# A nanobody against a YchJ-like NTF2 domain

The nanobody covers a surface of helices, strands and loops on a YchJ-like middle NTF2-like domain-containing protein from Alphaproteobacteria, where aromatic and aliphatic side chains lie among charged ones. All structures and binding effects here are computed estimates that only experiments could confirm.

Target sequence: MSASCPCQSGKDFAACCQPFLESRALPETAEQLMRSRYSAYATKQLEYLKDTLWPRYQKSFSAVDTAAYLEQTQWVGLEILSTEKGLASDAIGSVLFCAKYIAQGKFGEQRELSLFKKRKGRWYYVEPLQEGSRL

Starting nanobody sequence: QVQLVETGGGLVQPGGSLRLSCTASGFSFDDYTMNWVRQAPGKGLEWLSSIYAYSGSTTYADSVKGRFTISRDNAKNTLYLQMNSLQPDDTAVYFCARGLIPGGSTQLAYWGQGTQVTVSS

Predicted complex (target, then binder):
Amino acid sequence: MSASCPCQSGKDFAACCQPFLESRALPETAEQLMRSRYSAYATKQLEYLKDTLWPRYQKSFSAVDTAAYLEQTQWVGLEILSTEKGLASDAIGSVLFCAKYIAQGKFGEQRELSLFKKRKGRWYYVEPLQEGSRL
Amino acid sequence: QVQLVETGGGLVQPGGSLRLSCTASGFSFDDYTMNWVRQAPGKGLEWLSSIYAYSGSTTYADSVKGRFTISRDNAKNTLYLQMNSLQPDDTAVYFCARGLIPGGSTQLAYWGQGTQVTVSS
């Protein structure tokens, strides 16, 4: 109930990503989706990760591969560096983030400018963009 | 299981060209962003280029922009790197790599064994 959200928004999990992970609400913005996908990695919510991929890619999602990776990785931080579009009224958005993790005892960092698109009222992760790209 | 096999490396003179291939199996190749990365002797890994699954767009590191061209043939499950105007500092083992999830990720989770490129007179 009072646990902090893994996405490090400063909110409680129950007031941040948990409703999305439990399918009780849909992310309204690209940033909310990005934060919820981070929380899904951190809490090993494989179905959520699959269901929030761009629809074409959902059939290609490998739960086995992803589970194996997550078992060896601990997510320890997230920083949102910038966003472009991705508001509730938009159909496209990007989020630049830095995610920090520990894998095989080593500290690592994932920096990515991610493309998100809305289809039939739902945000999906599409793919990385080259940093510096504009929508 | 995911397999990536690079071929096409070898010895070439400065100014020469090589084309590398990476044959993929064990996954839906056309749904993944694919990457080339190299490691020069005694150096760390250097990302070179990506070709994106959704957009088909290509991106390049500044060190190879204008000289290297990434491409793919989804019908053959093959990724290519055309390398022109090669110089001695391009000497490295070249790897193809795939992200963790479809669409792509900058977390490159699957790698081939690599192919050696040596640029020397």
């Amino acid at each position: 109930m009072s646990a902090s959200c893994p996405c490090q928004s400063g909110k409680d999990f129950a007031a941040c990503c948990q409703p999305f992970l439990e399918s009780r609400a849909l992310p309204e913005t690209a940033e909310q989706l990005m934060r919820s996908r981070y929380s899904a990695y951190a809490t090993k919510q494989l179905e959520y990760l699959k269901d929030t991929l761009w629809p074409r890619y959902q059939k290609s999602f490998s739960a086995v591969d992803t589970a194996a990776y997550l078992e060896q990785t601990q997510w320890v931080g997230l920083e949102i560096l910038s966003t472009e579009k991705g508001l509730a009224s938009d159909a496209i958005g990007s989020v630049l983030f830095c995610a920090k993790y520990i894998a095989q005892g080593k500290f690592g960092e994932q920096r990515e400018l991610s493309l998100f698109k809305k289809r039939k009222g739902r945000w999906y992760y599409v793919e990385p963009l080259q940093e510096g790209s504009r929508l | 299981q995911v397999q990536l096999v690079e071929t096409g490396g070898g010895l070439v003179q400065p100014g020469g060209s090589l084309r590398l291939s990476c044959t993929a199996s064990g996954f839906s190749f056309d749904d993944y962003t694919m990457n080339w990365v190299r490691q020069a002797p005694g150096k760390g890994l250097e990302w070179l280029s990506s070709i994106y699954a959704y957009s088909g767009s290509t991106t390049y590191a500044d060190s190879v922009k204008g000289r290297f061209t990434i491409s793919r043939d989804n019908a053959k499950n093959t990724l290519y790197l055309q390398m022109n105007s090669l110089q001695p500092d391009d000497t490295a083992v070249y790897f193809c790599a795939r992200g963790l999830i479809p669409g792509g990720s900058t977390q490159l989770a699957y790698w081939g064994q690599g192919t050696q490129v040596t640029v020397s007179s």

Numbering runs sequentially along each chain, without an antibody scheme. At the start, the binder's CDR1 loop meets target Arg56, Tyr57 and Ser60, CDR2 gathers around target Glu127, and CDR3 spans target Leu53, Phe61, Tyr69 and Tyr125. Every substitution is in the binder, and each mutant is built on the running best.

## The edges of the interface and the CDR3 tip

Does Tyr32Phe leave the target bound more firmly than the starting design does?

Yes, more firmly in the prediction, and this mutant becomes the running best. In CDR1, the tyrosine's hydrogen bond to the backbone of target Ser60 gives way to packing against that residue, which may suit a less polar ring. Binder Thr106 also loses a backbone hydrogen bond to target Glu112.

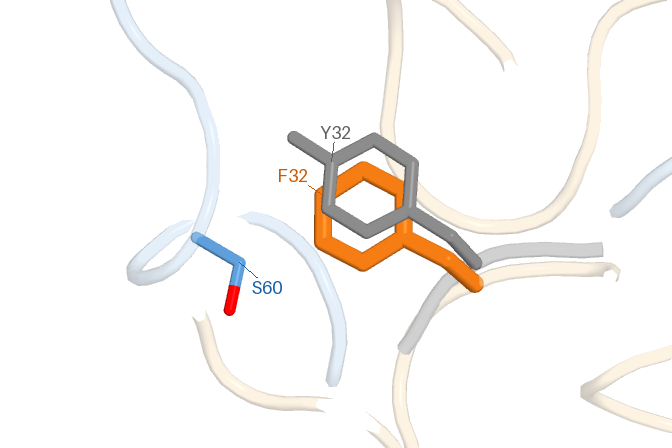
Tyr32Phe beside target Ser60, with the old side chain gray, the new one orange and the target's residues blue. The close-ups each come from a single predicted structure, whose polar contacts are dashed; the text counts only contacts that most of the models share.

If the running best acquires Asp30Tyr and Gly103Ile, which way does binding move?

Sharply downward, the prediction says. Binder Tyr30 lies against target Arg56, while Ile103 in CDR3 presses on target Leu53, Tyr57 and Tyr125 through Glu127, where glycine makes little contact. Backbone hydrogen bonds to target Tyr125 and Glu127 disappear, suggesting that added bulk displaces neighboring residues.

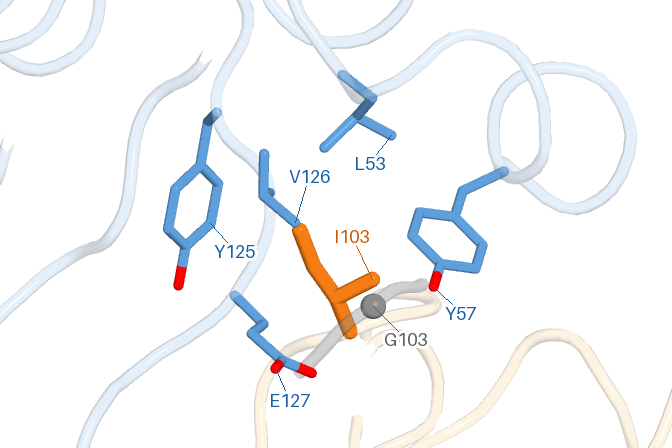
Gly103Ile among target Leu53, Tyr57, Tyr125, Val126 and Glu127.

After Ser105Met and Tyr110Ser, does the binder attach better?

No, it is predicted to attach far less well. Beforehand, binder Ser105 grazes target Pro128, and binder Tyr110 packs against and hydrogen-bonds to target Asp65. The mutant cannot be placed reliably, so its contacts offer no explanation.

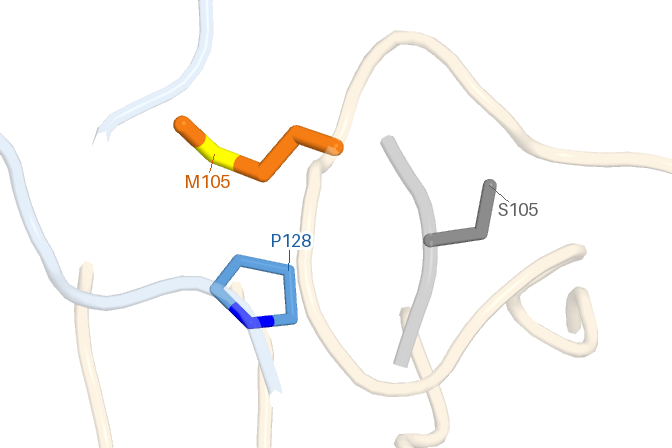
Ser105Met near target Pro128, laid onto the earlier design's pose.

Is Tyr110Phe a help, a hindrance or neither?

Neither, as modelled, and it is not kept. The ring still rests on target Asp65 without the hydrogen bond, and binder Thr106 regains its backbone bond to target Glu112. The hydroxyl seems to add little overall.

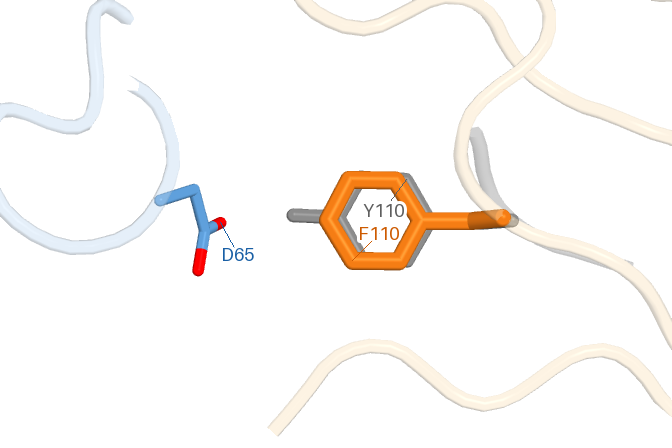
Tyr110Phe beside target Asp65.

Do Ala53Pro, Thr58Lys and Tyr110Lys give a firmer hold on the target?

Yes, the computed hold is firmer, and all three join the running best. In CDR2, Pro53 trades a backbone hydrogen bond to target Glu127 for packing against target Tyr57, while Lys58 only brushes target Gln130. Binder Lys110 forms a salt bridge with target Asp65, and binder Ile101 shifts from target Tyr125 to Leu53. Charge pairing plausibly helps, but no substitution can be credited alone.

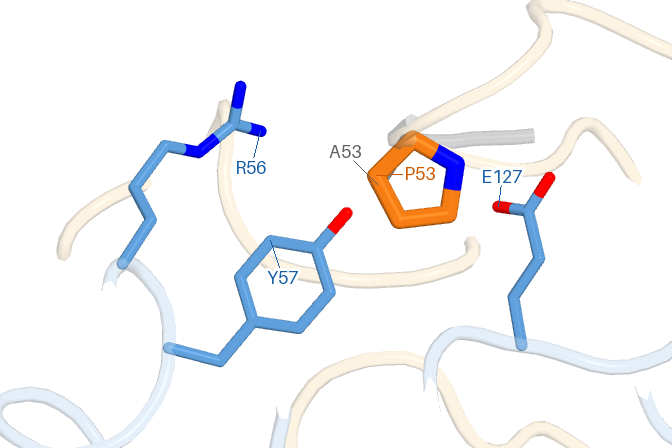
Ala53Pro with target Arg56, Tyr57 and Glu127.

Where would binding go with Asp31Glu and Gln107Lys?

Probably nowhere: the prediction stays flat, and neither is kept. The longer Glu31 retains a hydrogen bond to target Ser60 but loses salt bridges to target Arg56 and Lys59. Binder Lys107 still leans on target Tyr69, without glutamine's hydrogen bond. These lost contacts do not explain the unchanged result.

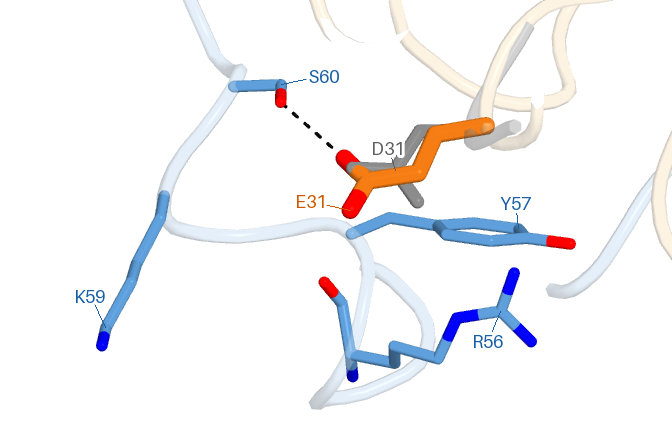
Asp31Glu with target Arg56, Tyr57, Lys59 and Ser60.

## The CDR2 contacts and the length of CDR3

Does the binder attach better with Asp30Glu, Ser55Met and Gly103Arg?

No, predicted attachment is much poorer, and no dependable arrangement emerges. Methionine lacks the hydroxyl that binder Ser55 offers target Glu127, and arginine may crowd the space at Gly103, but both reasons are conjecture.

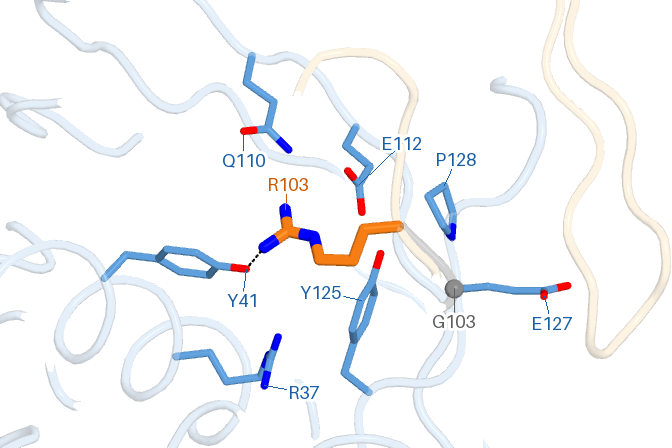
Gly103Arg with target residues including Tyr41, Glu112, Tyr125 and Glu127.

What is the verdict on Ser28Pro, Pro102Val and Gly103Ala?

A large hindrance to predicted binding. Binder Pro102 nestles among target Leu53, Tyr57, Ser60 and Phe61. Valine keeps only Leu53 and Phe61 of these, adding a backbone hydrogen bond to target Tyr41, while binder positions 28 and 103 remain in light contact. A reshaped CDR3 tip may be the cost.

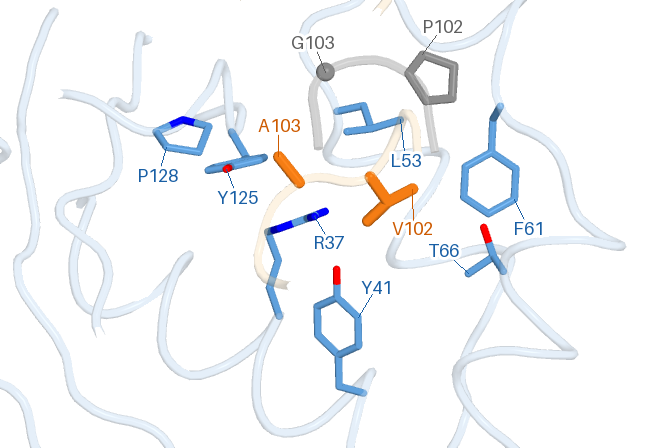
Pro102Val and Gly103Ala near target Tyr41, Leu53, Phe61 and Tyr125, with the old binder laid onto the new pose.

Is the target held more firmly after Ser28Thr and Gln107Pro?

Yes, according to the prediction, and both enter the running best. Binder Thr28 just skims target Ser60. Binder Pro107 stays against target Tyr69 but gives up glutamine's hydrogen bond. With no new contact to explain the gain, proline may be steadying CDR3, though threonine could contribute.

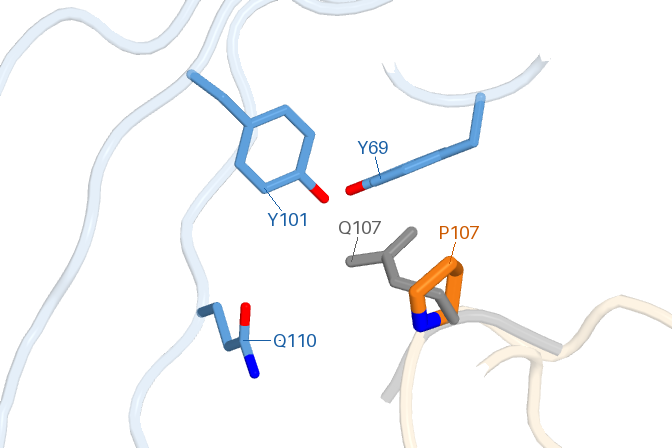
Gln107Pro with target Tyr69, Tyr101 and Gln110.

Suppose the running best takes on Tyr54His, Ser55Arg and Pro102Lys: how does binding move?

Steeply downward in the prediction, leaving no trustworthy pose. In the running best, Tyr54 packs against target Trp54, Lys117, Val126 and Glu127, and Ser55 hydrogen-bonds to that glutamate. Disturbing this network could be costly, as could putting a charge in the largely nonpolar seat of binder Pro102.

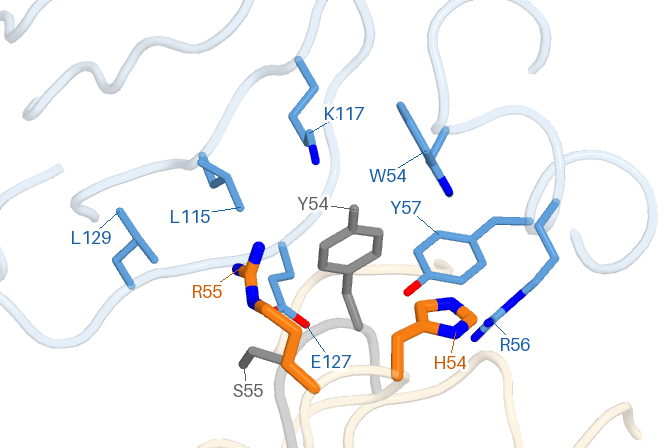
Tyr54His and Ser55Arg near target Trp54, Lys117 and Glu127, laid onto the earlier design's pose.

## The target surface around Tyr41, Leu53 and Phe61

Does Ile101Phe make the binder attach better?

No, it is expected to attach less well. This CDR3 isoleucine touches target Leu53 and Phe61. Phenylalanine keeps Phe61 and reaches target Tyr41, Thr66 and Tyr69, but leaves Leu53. Fit apparently matters more than reach.

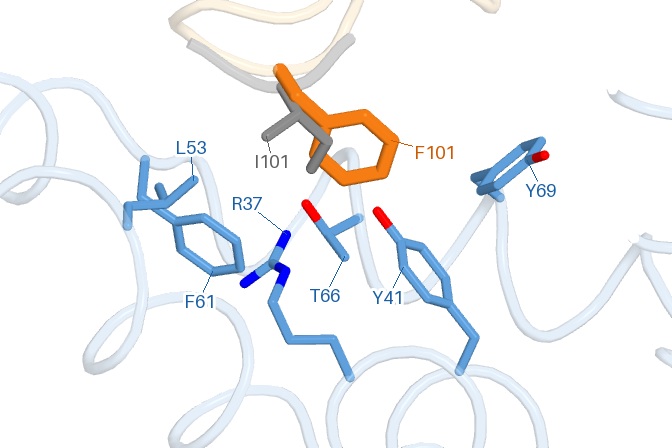
Ile101Phe among target Tyr41, Leu53, Phe61, Thr66 and Tyr69.

Does Ile101Tyr help, hinder or do neither?

It hinders modelled binding. Tyrosine packs against and hydrogen-bonds to target Tyr41 but abandons target Leu53 and Phe61, and binder Pro102 also leaves Leu53. The polar bond seems a poor exchange for that hydrophobic packing.

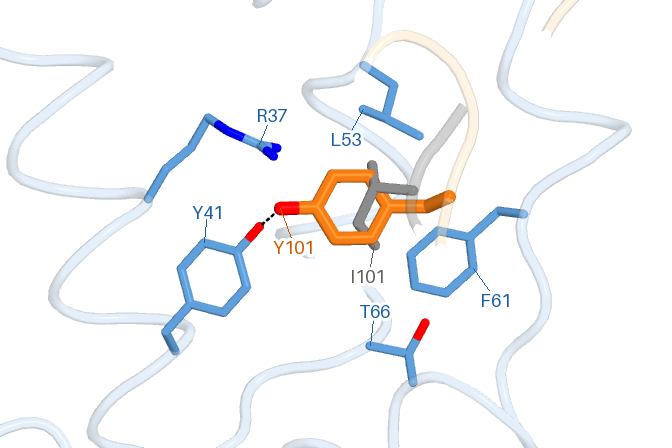
Ile101Tyr with target Arg37, Tyr41, Leu53, Phe61 and Thr66.

Do Ile101Leu and Gly104Phe leave the target more firmly bound?

No, less firmly, as computed. Binder Leu101 keeps target Phe61 but exchanges Leu53 for Thr66. Binder Phe104 lies against target Tyr41 and Tyr125, where glycine hardly makes contact. Either the altered branching or the lost glycine flexibility could be responsible.

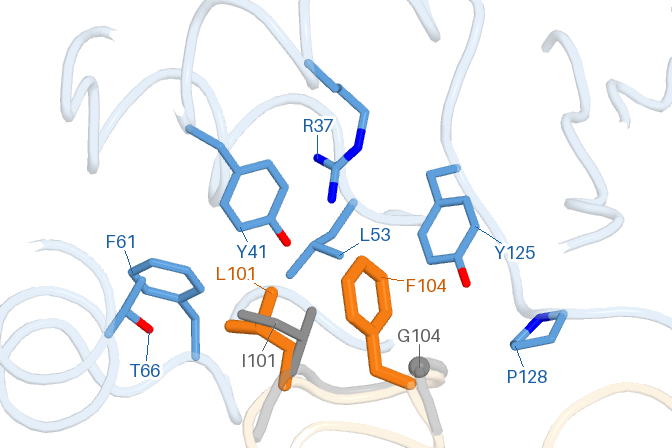
Ile101Leu and Gly104Phe near target Tyr41, Leu53, Phe61, Thr66 and Tyr125.

In which direction would Thr28Ser, Asp30Ser and Gly104Ile send binding?

Far downward, by prediction. Binder Ser28 remains peripheral, and Ser30 loses a charge but preserves the backbone hydrogen bond to target Arg56. Binder Ile104 meets target Tyr125, while Ile101 gains target Tyr41 and Pro102 loses target Leu53. Bulk at 104 may distort the tip, though the CDR1 changes could share the blame.

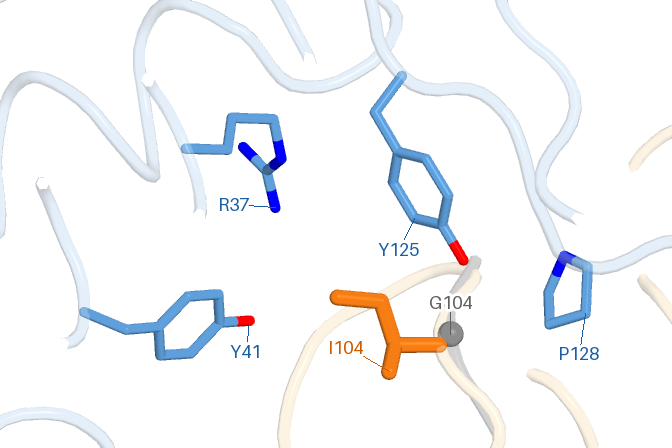
Gly104Ile with target Arg37, Tyr41, Tyr125 and Pro128.

## The flanks at target Glu127 and Tyr69

After Ser55His, is the binder better attached?

No, it is modelled to attach about as before, so serine stays. Histidine maintains both backbone and side-chain hydrogen bonds to target Glu127, suggesting that this CDR2 position accepts a larger residue if those bonds survive.

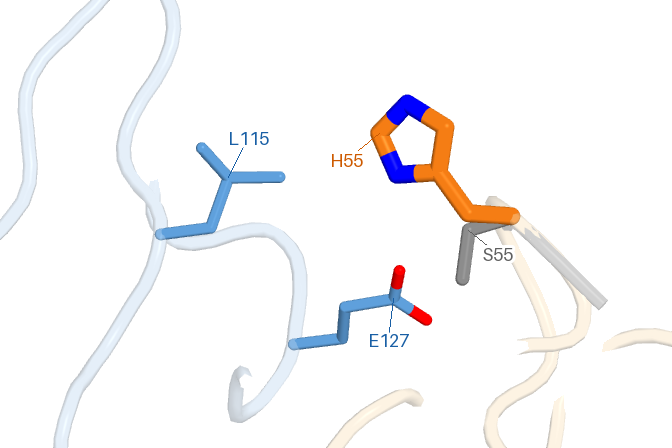
Ser55His beside target Leu115 and Glu127.

Is Pro107Leu a help, a hindrance or neither?

A predicted hindrance, so proline stays. Leucine keeps target Tyr69 and adds target Trp75 and Gln110, and binder Arg98 gains a salt bridge to target Asp65. However, binder Pro53 leaves target Tyr57, and binder Ile101 leaves target Leu53. This fits the idea that proline's rigid ring positions the loop.

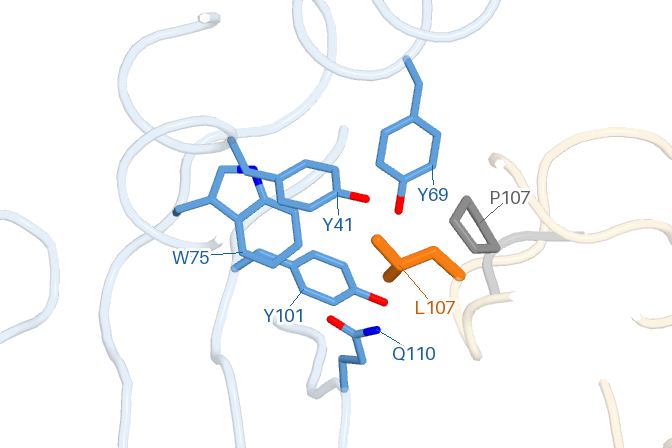
Pro107Leu with target Tyr41, Tyr69, Trp75, Tyr101 and Gln110.

## The whole interface

The overall best carries Ser28Thr, Tyr32Phe, Ala53Pro, Thr58Lys, Gln107Pro and Tyr110Lys, and is predicted to bind far better than the starting design.

Its sequence: QVQLVETGGGLVQPGGSLRLSCTASGFTFDDFTMNWVRQAPGKGLEWLSSIYPYSGSKTYADSVKGRFTISRDNAKNTLYLQMNSLQPDDTAVYFCARGLIPGGSTPLAKWGQGTQVTVSS

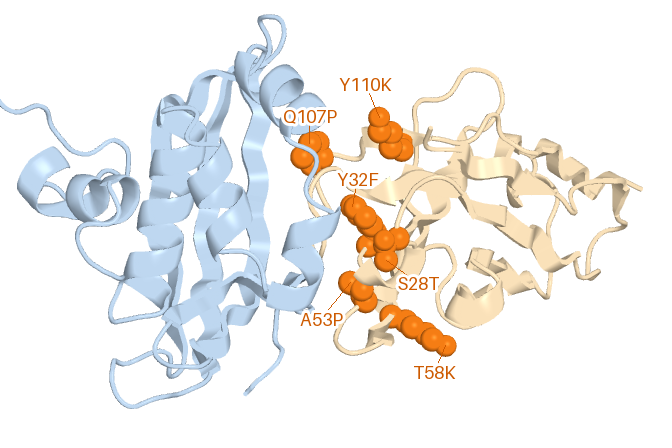
The final complex, with the target pale blue, the binder pale orange and side chains that differ from the start as orange spheres.

What does this target want from a binder?

The predictions favor a compact, nonpolar CDR3 tip, with binder Ile101 and Pro102 against target Leu53 and Phe61, glycines at 103 and 104, and a rigid Pro107 beside target Tyr69. In CDR2, they favor keeping aromatic Tyr54 against target Trp54 and Lys117, with serine or histidine at 55 bonding to target Glu127. Binder Phe32 suits target Ser60, while binder Pro53 against target Tyr57 and Lys110 opposite target Asp65 have support only as part of a group.

They argue against aromatic rings at binder position 101 and, less directly because other substitutions always come along, against replacing Pro102 or either glycine. Above all, they disfavor extra contacts that come at the price of drawing binder residues 101 or 102 away from target Leu53.